Designing an antibody against an archaeal acylphosphatase

The target is an acylphosphatase from Archaea: MDEIQSLFKERARIHILVYGKVQGVFFRDYTKKEADKLGLTGWVKNIDDAVEIIAEGDKTKLREFILNCQKGNPLSKVEKTDYKWEEYTGKFDRFFINY

The starting binder is an antibody Fv: VH: DVQLQESGPSLVKPSQTLSLTCSVTGDSITDDYWSWIRKFPGNRLEYMGFVSYSGGTNYNPSLKSRISITRDTSKNQYYLDLNSVTTEDTATYYCANDTQYYWGQGTLVTVSA VL: DIVLTQSPATLSVTPGNSVSLSCRASQSVDFFLHWYQQKSHESPRLLIKYADVRESGIPSRFSGSGSGTDFTLSINSVETEDFGMYFCQQVIGQPRTFGGGTKLEIK

Folding the sequences together gives this model.
Amino acid sequence: MDEIQSLFKERARIHILVYGKVQGVFFRDYTKKEADKLGLTGWVKNIDDAVEIIAEGDKTKLREFILNCQKGNPLSKVEKTDYKWEEYTGKFDRFFINY
Amino acid sequence: DVQLQESGPSLVKPSQTLSLTCSVTGDSITDDYWSWIRKFPGNRLEYMGFVSYSGGTNYNPSLKSRISITRDTSKNQYYLDLNSVTTEDTATYYCANDTQYYWGQGTLVTVSA
Amino acid sequence: DIVLTQSPATLSVTPGNSVSLSCRASQSVDFFLHWYQQKSHESPRLLIKYADVRESGIPSRFSGSGSGTDFTLSINSVETEDFGMYFCQQVIGQPRTFGGGTKLEIK
């Protein structure tokens, strides 16, 4: 089926670092909600002065997800979003928050 | 299908506030990002800003002191207020949603004394 | 602001011929570039998103390519319905910006 083959052909992985007023403002909850809407797997966690995200799934959906991280939720103020494409692993079955 | 329709005055005097409404049908404004874009005479397009599904806003810095984008989820409408207009704000104004790329038909607003 | 420079400003073509439209960014936008068509008295219509992803319902004669700073919209075998304005837009830089447009007209 074209839909199934398209899913396997366009899978990717992205590693994202988000800087700004992004800790303690429900940004990780926002990230999970956006990832779930887009059918993405992976995780989000707070590190030092940033939020770190690994996401896998459809490449077009991952592109949209990067823009959503840049936009942020109402309580957050995203100042910088760095990202790097990585090789798809297929090792995640859901998107979850690391506390 | 999603449909967007701009409404408001076609003529505004300098120094007044330009106020427009976008009425949305076929989708809820709680599900996307909802933007305003304007087209000046001479075909130059400018992205003005958006209001998100959760109520957050993002504005073009060149307009930040004058622009406000708000919404009323009970009416499924969102709004543009542009303060202290000049003749340079004469343009066709479009509302649009950000992830599905539907645009309204546009409304020409002329700023003239 | 990221400046998008579209060339040529006007492109005259006989229907049936193929054309390429250029959009150049003043700094890298990765693949965060969209292409729109706007015919007279109509709203813009998305053709291509993220440099090379054709929007649903867009004829296969439209294709996009490029990344970083140099982008191309290709139209194979231009049809009479294709005449109008074409705009590129970048969506990663703040603010988002549009190119100045290319007018595609009958030769």

The site spans a helical stretch from Thr60 to Lys71, the following loop with Pro74, another helix bearing Tyr30, Lys33, Glu34 and Lys37, and the strand residues Tyr83 and Trp85. Target residues have no prefix, while H: and L: mark the antibody's heavy and light chains, each numbered sequentially. Every structure and outcome here is a computed estimate, with nothing measured. Each round mutates the parent, the best design so far.

Suppose we change L:phenylalanine 31 to tryptophan and claim that predicted binding stays about equal. True or false? False; it is far worse. L:Phe31 in CDR-L1 rests against Arg63 and Trp85, and the variant has no reliable pose. Perhaps the larger ring does not fit.

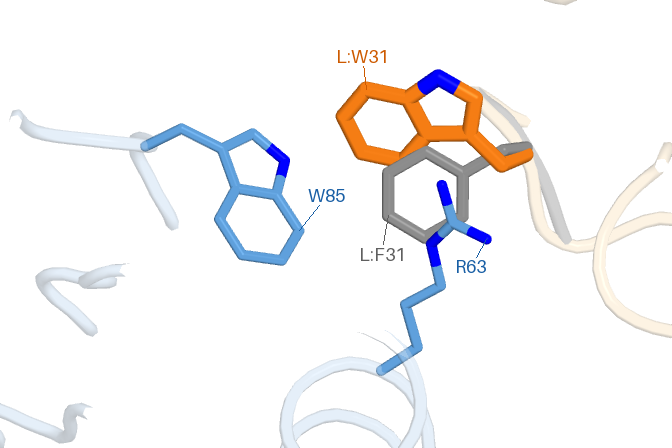
L:phenylalanine 31 to tryptophan beside Arg63 and Trp85, with the old side chain gray, the new one orange and target residues blue. Throughout, dashed lines are the polar contacts of just the one model drawn; the text follows the consensus of the predictions, so the two can differ.

With H:tyrosine 33 to aspartate and L:isoleucine 92 to threonine, is the antibody predicted to hold on as well? Yes, and better, so both carry forward. In CDR-H1, a ring that touched Lys71 and hydrogen-bonded to Tyr30 gives way to an acid that salt-bridges Lys71. In CDR-L3, a side-chain hydrogen bond to Gln70 replaces a backbone one. Either could explain the gain.

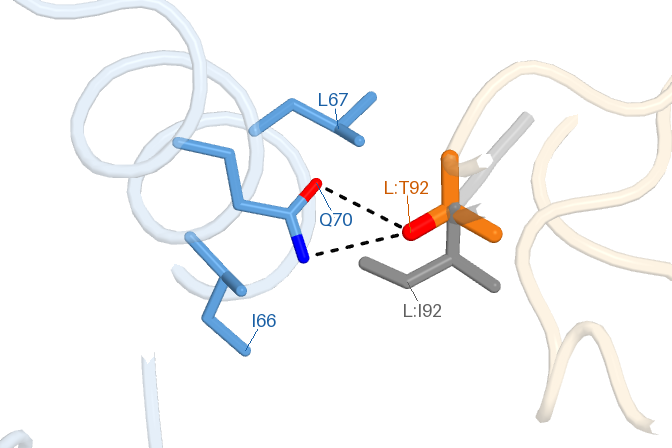
L:isoleucine 92 to threonine, with Ile66, Leu67 and Gln70.

Now take H:phenylalanine 50 to tryptophan, H:tyrosine 53 to phenylalanine and L:threonine 92 to serine: predicted gain, loss or wash? A large loss, with no dependable pose. The parent's residues meet Lys71, Tyr30 and Gln70, respectively. Each swap looks conservative, but we cannot tell which does the harm.

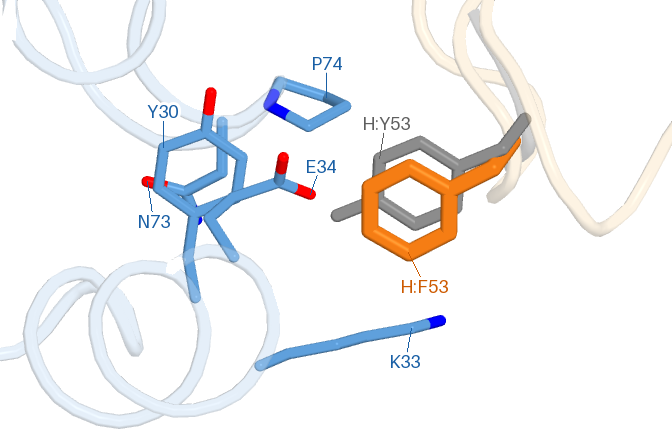
H:tyrosine 53 to phenylalanine, with Tyr30, Lys33, Glu34, Asn73 and Pro74.

Do H:threonine 99 to histidine, L:phenylalanine 32 to tyrosine and L:aspartate 52 to glutamate enhance predicted affinity? No, it is greatly diminished. The histidine in CDR-H3 adds hydrogen bonds to Glu64 and Asn68, the tyrosine adds one to Arg63's backbone, and the glutamate keeps the Arg63 salt bridge. L:Tyr50 loses its backbone hydrogen bond to Arg63, but the contacts hardly explain such a fall.

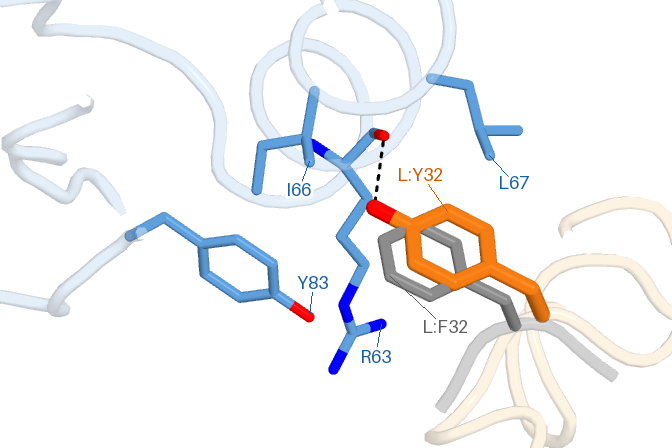
L:phenylalanine 32 to tyrosine, with Arg63, Ile66, Leu67 and Tyr83.

How do H:serine 52 to methionine, L:valine 53 to threonine and L:glutamine 94 to asparagine alter the modelled interaction? They enhance it, giving a new parent. Serine in CDR-H2 only grazed Pro74, whereas the long, greasy methionine lies against both Pro74 and Lys71. Nearby, H:Tyr53 gains contacts with Lys33 and Glu34. The light-chain positions touch little before or after, making methionine the likeliest contributor, though it is not tested alone.

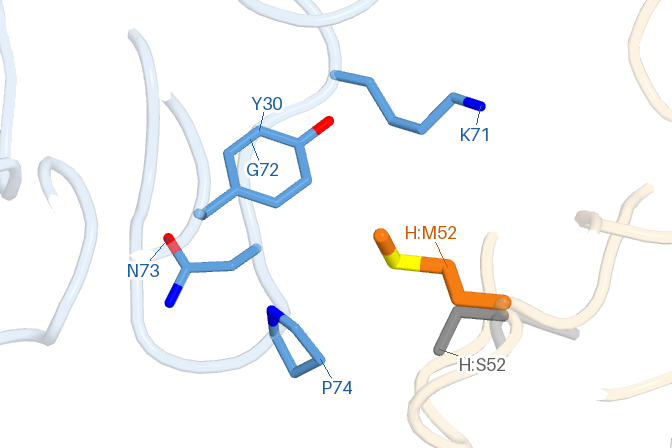
H:serine 52 to methionine, with Tyr30 and Lys71 through Pro74.

True or false: L:aspartate 30 to isoleucine, L:phenylalanine 31 to aspartate and L:tyrosine 50 to lysine leave predicted binding about equal? False; it is far worse, and no convincing pose emerges. The mutations remove a hydrogen-bond partner of Tyr83, the ring against Trp85, and a CDR-L2 ring covering Thr60, Arg63, Glu64 and Leu67. Lysine might also repel Arg63.

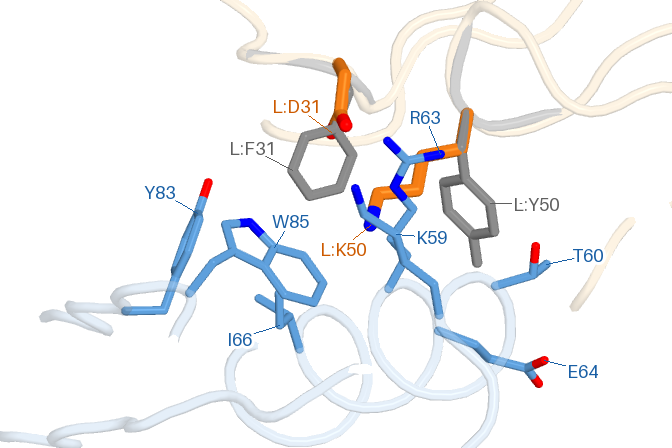
L:tyrosine 50 to lysine and L:phenylalanine 31 to aspartate, overlaid on the parent's pose near Thr60, Arg63, Glu64 and Trp85.

Is the grip expected to hold with H:tyrosine 53 to tryptophan, L:tyrosine 50 to aspartate and L:valine 91 to leucine? No, it is predicted to be far weaker, with an uncertain pose. H:Tyr53 engaged Lys33 and Glu34, while L:Val91 only brushed Leu67. Losing the broad L:Tyr50 ring is again a suspect, but bulk added elsewhere could also matter.

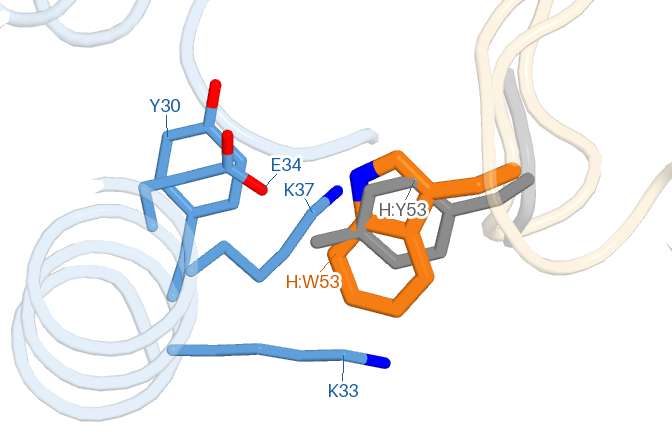
H:tyrosine 53 to tryptophan, overlaid on the parent's pose near Tyr30, Lys33, Glu34 and Lys37.

What is the forecast for H:aspartate 98 to asparagine with L:threonine 53 to asparagine: gain, loss or wash? A loss. The CDR-H3 salt bridge to Lys71 becomes a neutral hydrogen bond. L:Asn53 gains a hydrogen bond to Thr60, which apparently cannot make up for the missing charge.

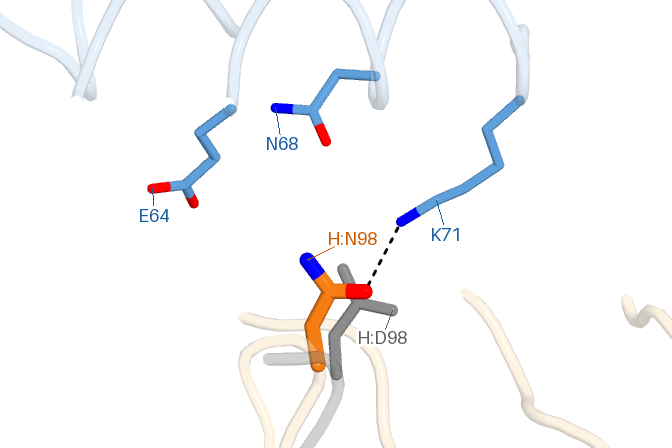
H:aspartate 98 to asparagine, with Glu64, Asn68 and Lys71.

Does predicted affinity rise with H:tyrosine 53 to glutamine, H:glycine 56 to phenylalanine and H:threonine 99 to histidine? No, it falls sharply. Glutamine gives up the tyrosine's hold on Lys33 and Glu34. Phenylalanine reaches Pro74, but H:Ser54 loses it. Histidine again bonds to Glu64, again without a net benefit.

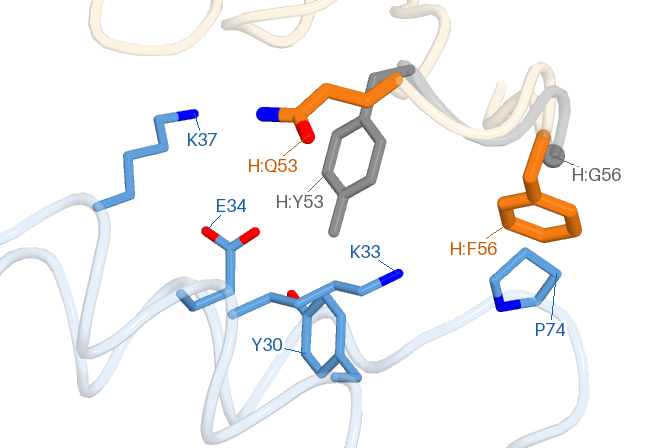
H:tyrosine 53 to glutamine and H:glycine 56 to phenylalanine, with Tyr30, Lys33, Glu34, Lys37 and Pro74.

What does L:threonine 92 to proline do to the computed interaction? It diminishes it. Proline has no hydroxyl and only skims Leu67 and Gln70, so this lone mutation suggests that the hydrogen bond to Gln70 matters. Proline may also constrain the loop.

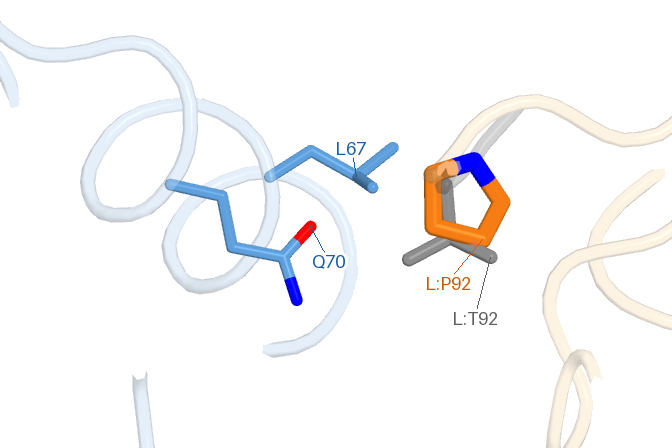
L:threonine 92 to proline, with Leu67 and Gln70.

With L:phenylalanine 31 to glutamate, variant and parent are predicted to bind about equally: true or false? False; the variant does better and becomes the parent. Glutamate gives up Trp85 but still lies along Arg63, now salt-bridging it and hydrogen-bonding to Tyr83. L:Phe32 and L:Thr53 also gain contacts with Arg63. A long acid seems to suit this spot better than a ring.

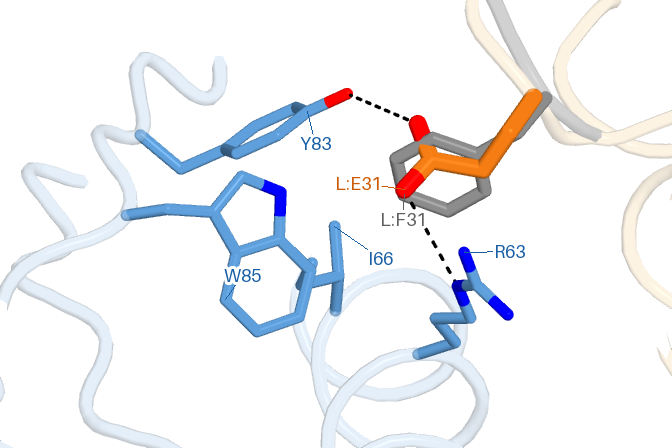
L:phenylalanine 31 to glutamate, with Arg63, Ile66, Tyr83 and Trp85.

After H:methionine 52 to leucine, H:glycine 56 to methionine and L:aspartate 52 to serine, does the modelled antibody hold on as well? No, far less well. Leucine keeps Lys71 but misses Pro74, which the new methionine picks up. Serine abandons the salt bridge to Arg63, plausibly a costly change.

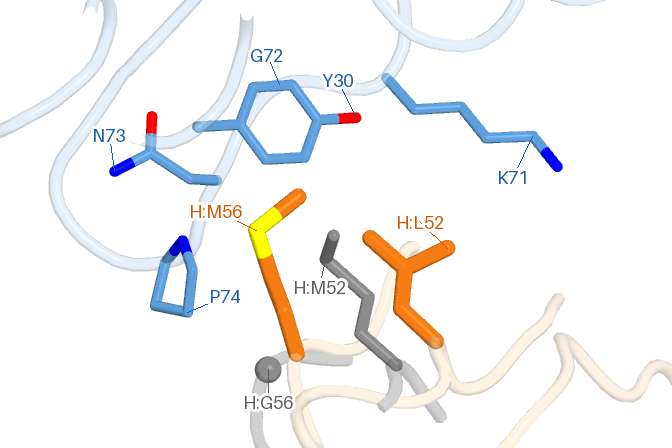
H:methionine 52 to leucine and H:glycine 56 to methionine, with Tyr30 and Lys71 through Pro74.

Are H:serine 54 to asparagine and L:phenylalanine 32 to threonine a predicted gain, loss or wash? A heavy loss, leaving no trustworthy pose. The serine touched Pro74, and the phenylalanine nestled among Arg63, Ile66, Leu67 and Tyr83. Threonine is probably too small for that largely hydrophobic patch, although asparagine may share the blame.

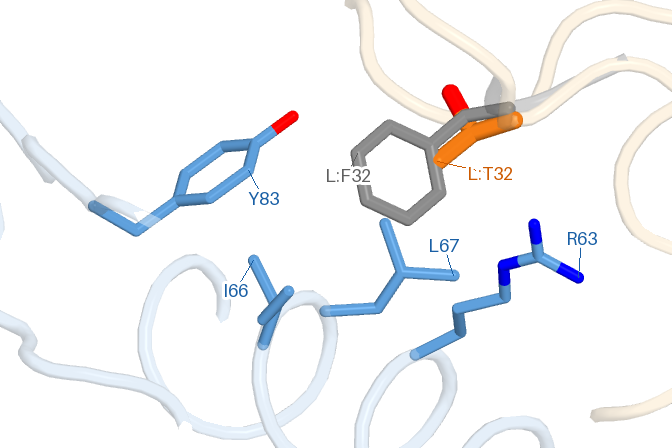
L:phenylalanine 32 to threonine, overlaid on the parent's pose near Arg63, Ile66, Leu67 and Tyr83.

Is computed affinity enhanced by H:methionine 52 to serine, L:glutamate 31 to phenylalanine and L:threonine 92 to lysine? No, it is much diminished. Serine loses the packing on Lys71, phenylalanine trades the Arg63 salt bridge for Trp85, and lysine holds Gln70 only through a backbone hydrogen bond. Several earlier gains seem undone together.

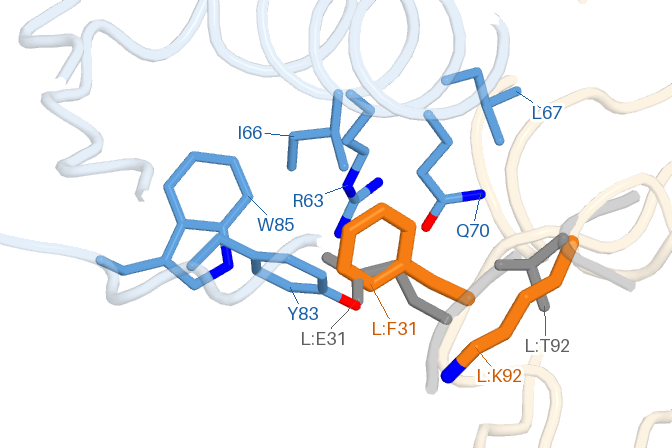
L:glutamate 31 to phenylalanine and L:threonine 92 to lysine, with Arg63, Gln70, Tyr83 and Trp85.

How does the predicted interaction respond to L:glutamate 31 to phenylalanine, L:valine 91 to threonine and L:asparagine 94 to leucine? It weakens greatly. The ring packs against Arg63, Tyr83 and Trp85 but lacks glutamate's polar bonds. L:Thr91 settles against Leu67, and position 94 still has no steady partner. Meanwhile L:Thr92 loses its bond to Gln70 and H:Met52 slips off Lys71, which may add to the cost.

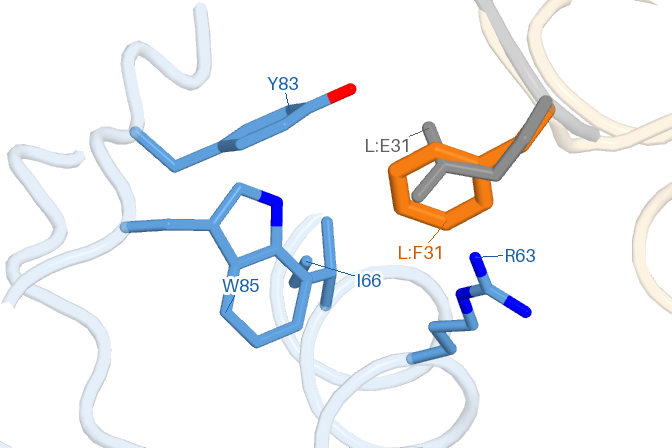
L:glutamate 31 to phenylalanine, with Arg63, Ile66, Tyr83 and Trp85.

True or false: H:phenylalanine 50 to isoleucine leaves predicted binding about equal? False; it is worse. The CDR-H2 ring lay against Lys71, which isoleucine scarcely reaches, and H:Met52 loses Pro74. Despite new contacts elsewhere, phenylalanine seems the better fit for the lysine's hydrocarbon stem.

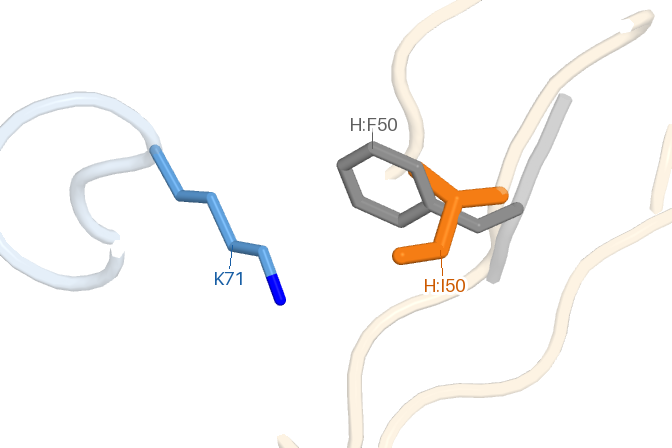
H:phenylalanine 50 to isoleucine, with Lys71.

With H:aspartate 33 to glutamate, H:tyrosine 53 to aspartate and L:glutamate 31 to phenylalanine, is the hold predicted to stay as firm? No, it is far weaker. H:Glu33 keeps its salt bridge to Lys71, but H:Phe50, H:Met52 and H:Asp98 lose that residue, perhaps displaced by the longer acid. H:Asp53 pairs with Lys33 and Lys37 yet sits near the like-charged Glu34, and L:Phe31 again forfeits the Arg63 salt bridge.

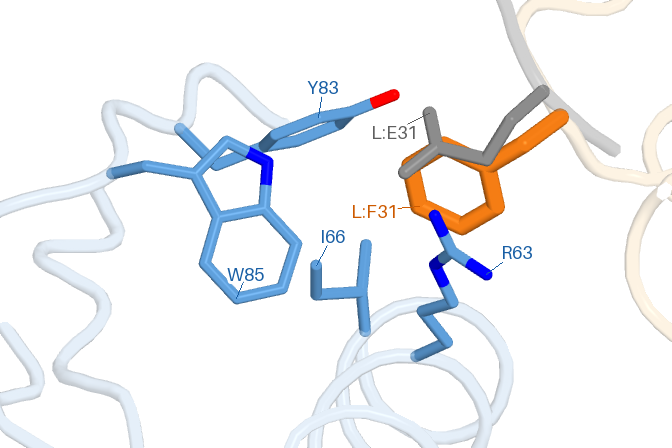
L:glutamate 31 to phenylalanine, shown with Arg63, Ile66, Tyr83 and Trp85.

The best design overall, predicted to bind far better than the start and with a confidently modelled interface, carries H:Asp33, H:Met52, L:Glu31, L:Thr53, L:Thr92 and L:Asn94: VH: DVQLQESGPSLVKPSQTLSLTCSVTGDSITDDDWSWIRKFPGNRLEYMGFVMYSGGTNYNPSLKSRISITRDTSKNQYYLDLNSVTTEDTATYYCANDTQYYWGQGTLVTVSA VL: DIVLTQSPATLSVTPGNSVSLSCRASQSVDEFLHWYQQKSHESPRLLIKYADTRESGIPSRFSGSGSGTDFTLSINSVETEDFGMYFCQQVTGNPRTFGGGTKLEIK

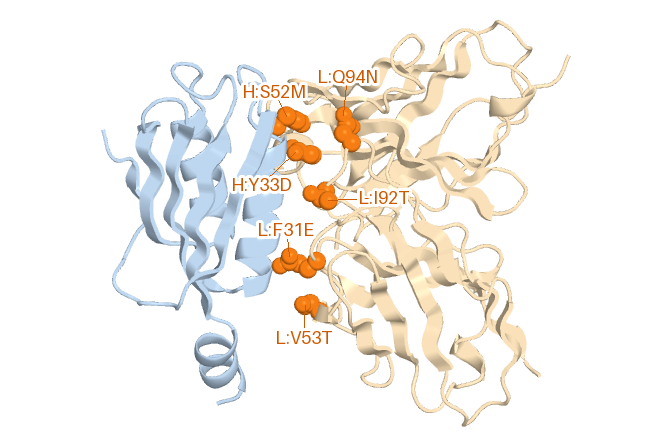
The final complex, with the target pale blue, the binder pale orange and side chains that differ from the start as orange spheres.

So what does this target want? The predictions favor surrounding Lys71 and Arg63 with both acids and packing surfaces. Lys71 takes charge from H:Asp33 and H:Asp98, with H:Phe50 and H:Met52 alongside and the methionine extending to Pro74. Arg63 takes charge from L:Glu31 and L:Asp52, while the rings of L:Phe32 and L:Tyr50 cover the helix around it. A hydroxyl at L:Thr92 suits Gln70, L:Asp30 bonds to Tyr83, and H:Tyr53 rests on Lys33.

The predictions argue against a ring at L:31, proline at L:92 and isoleucine at H:50. Less certainly, since those mutations come in groups, they discourage neutralizing the salt-bridging acids, replacing the interface rings, or adding bulk at H:56 and H:99. Extra hydrogen bonds and salt bridges do not by themselves ensure better predicted binding.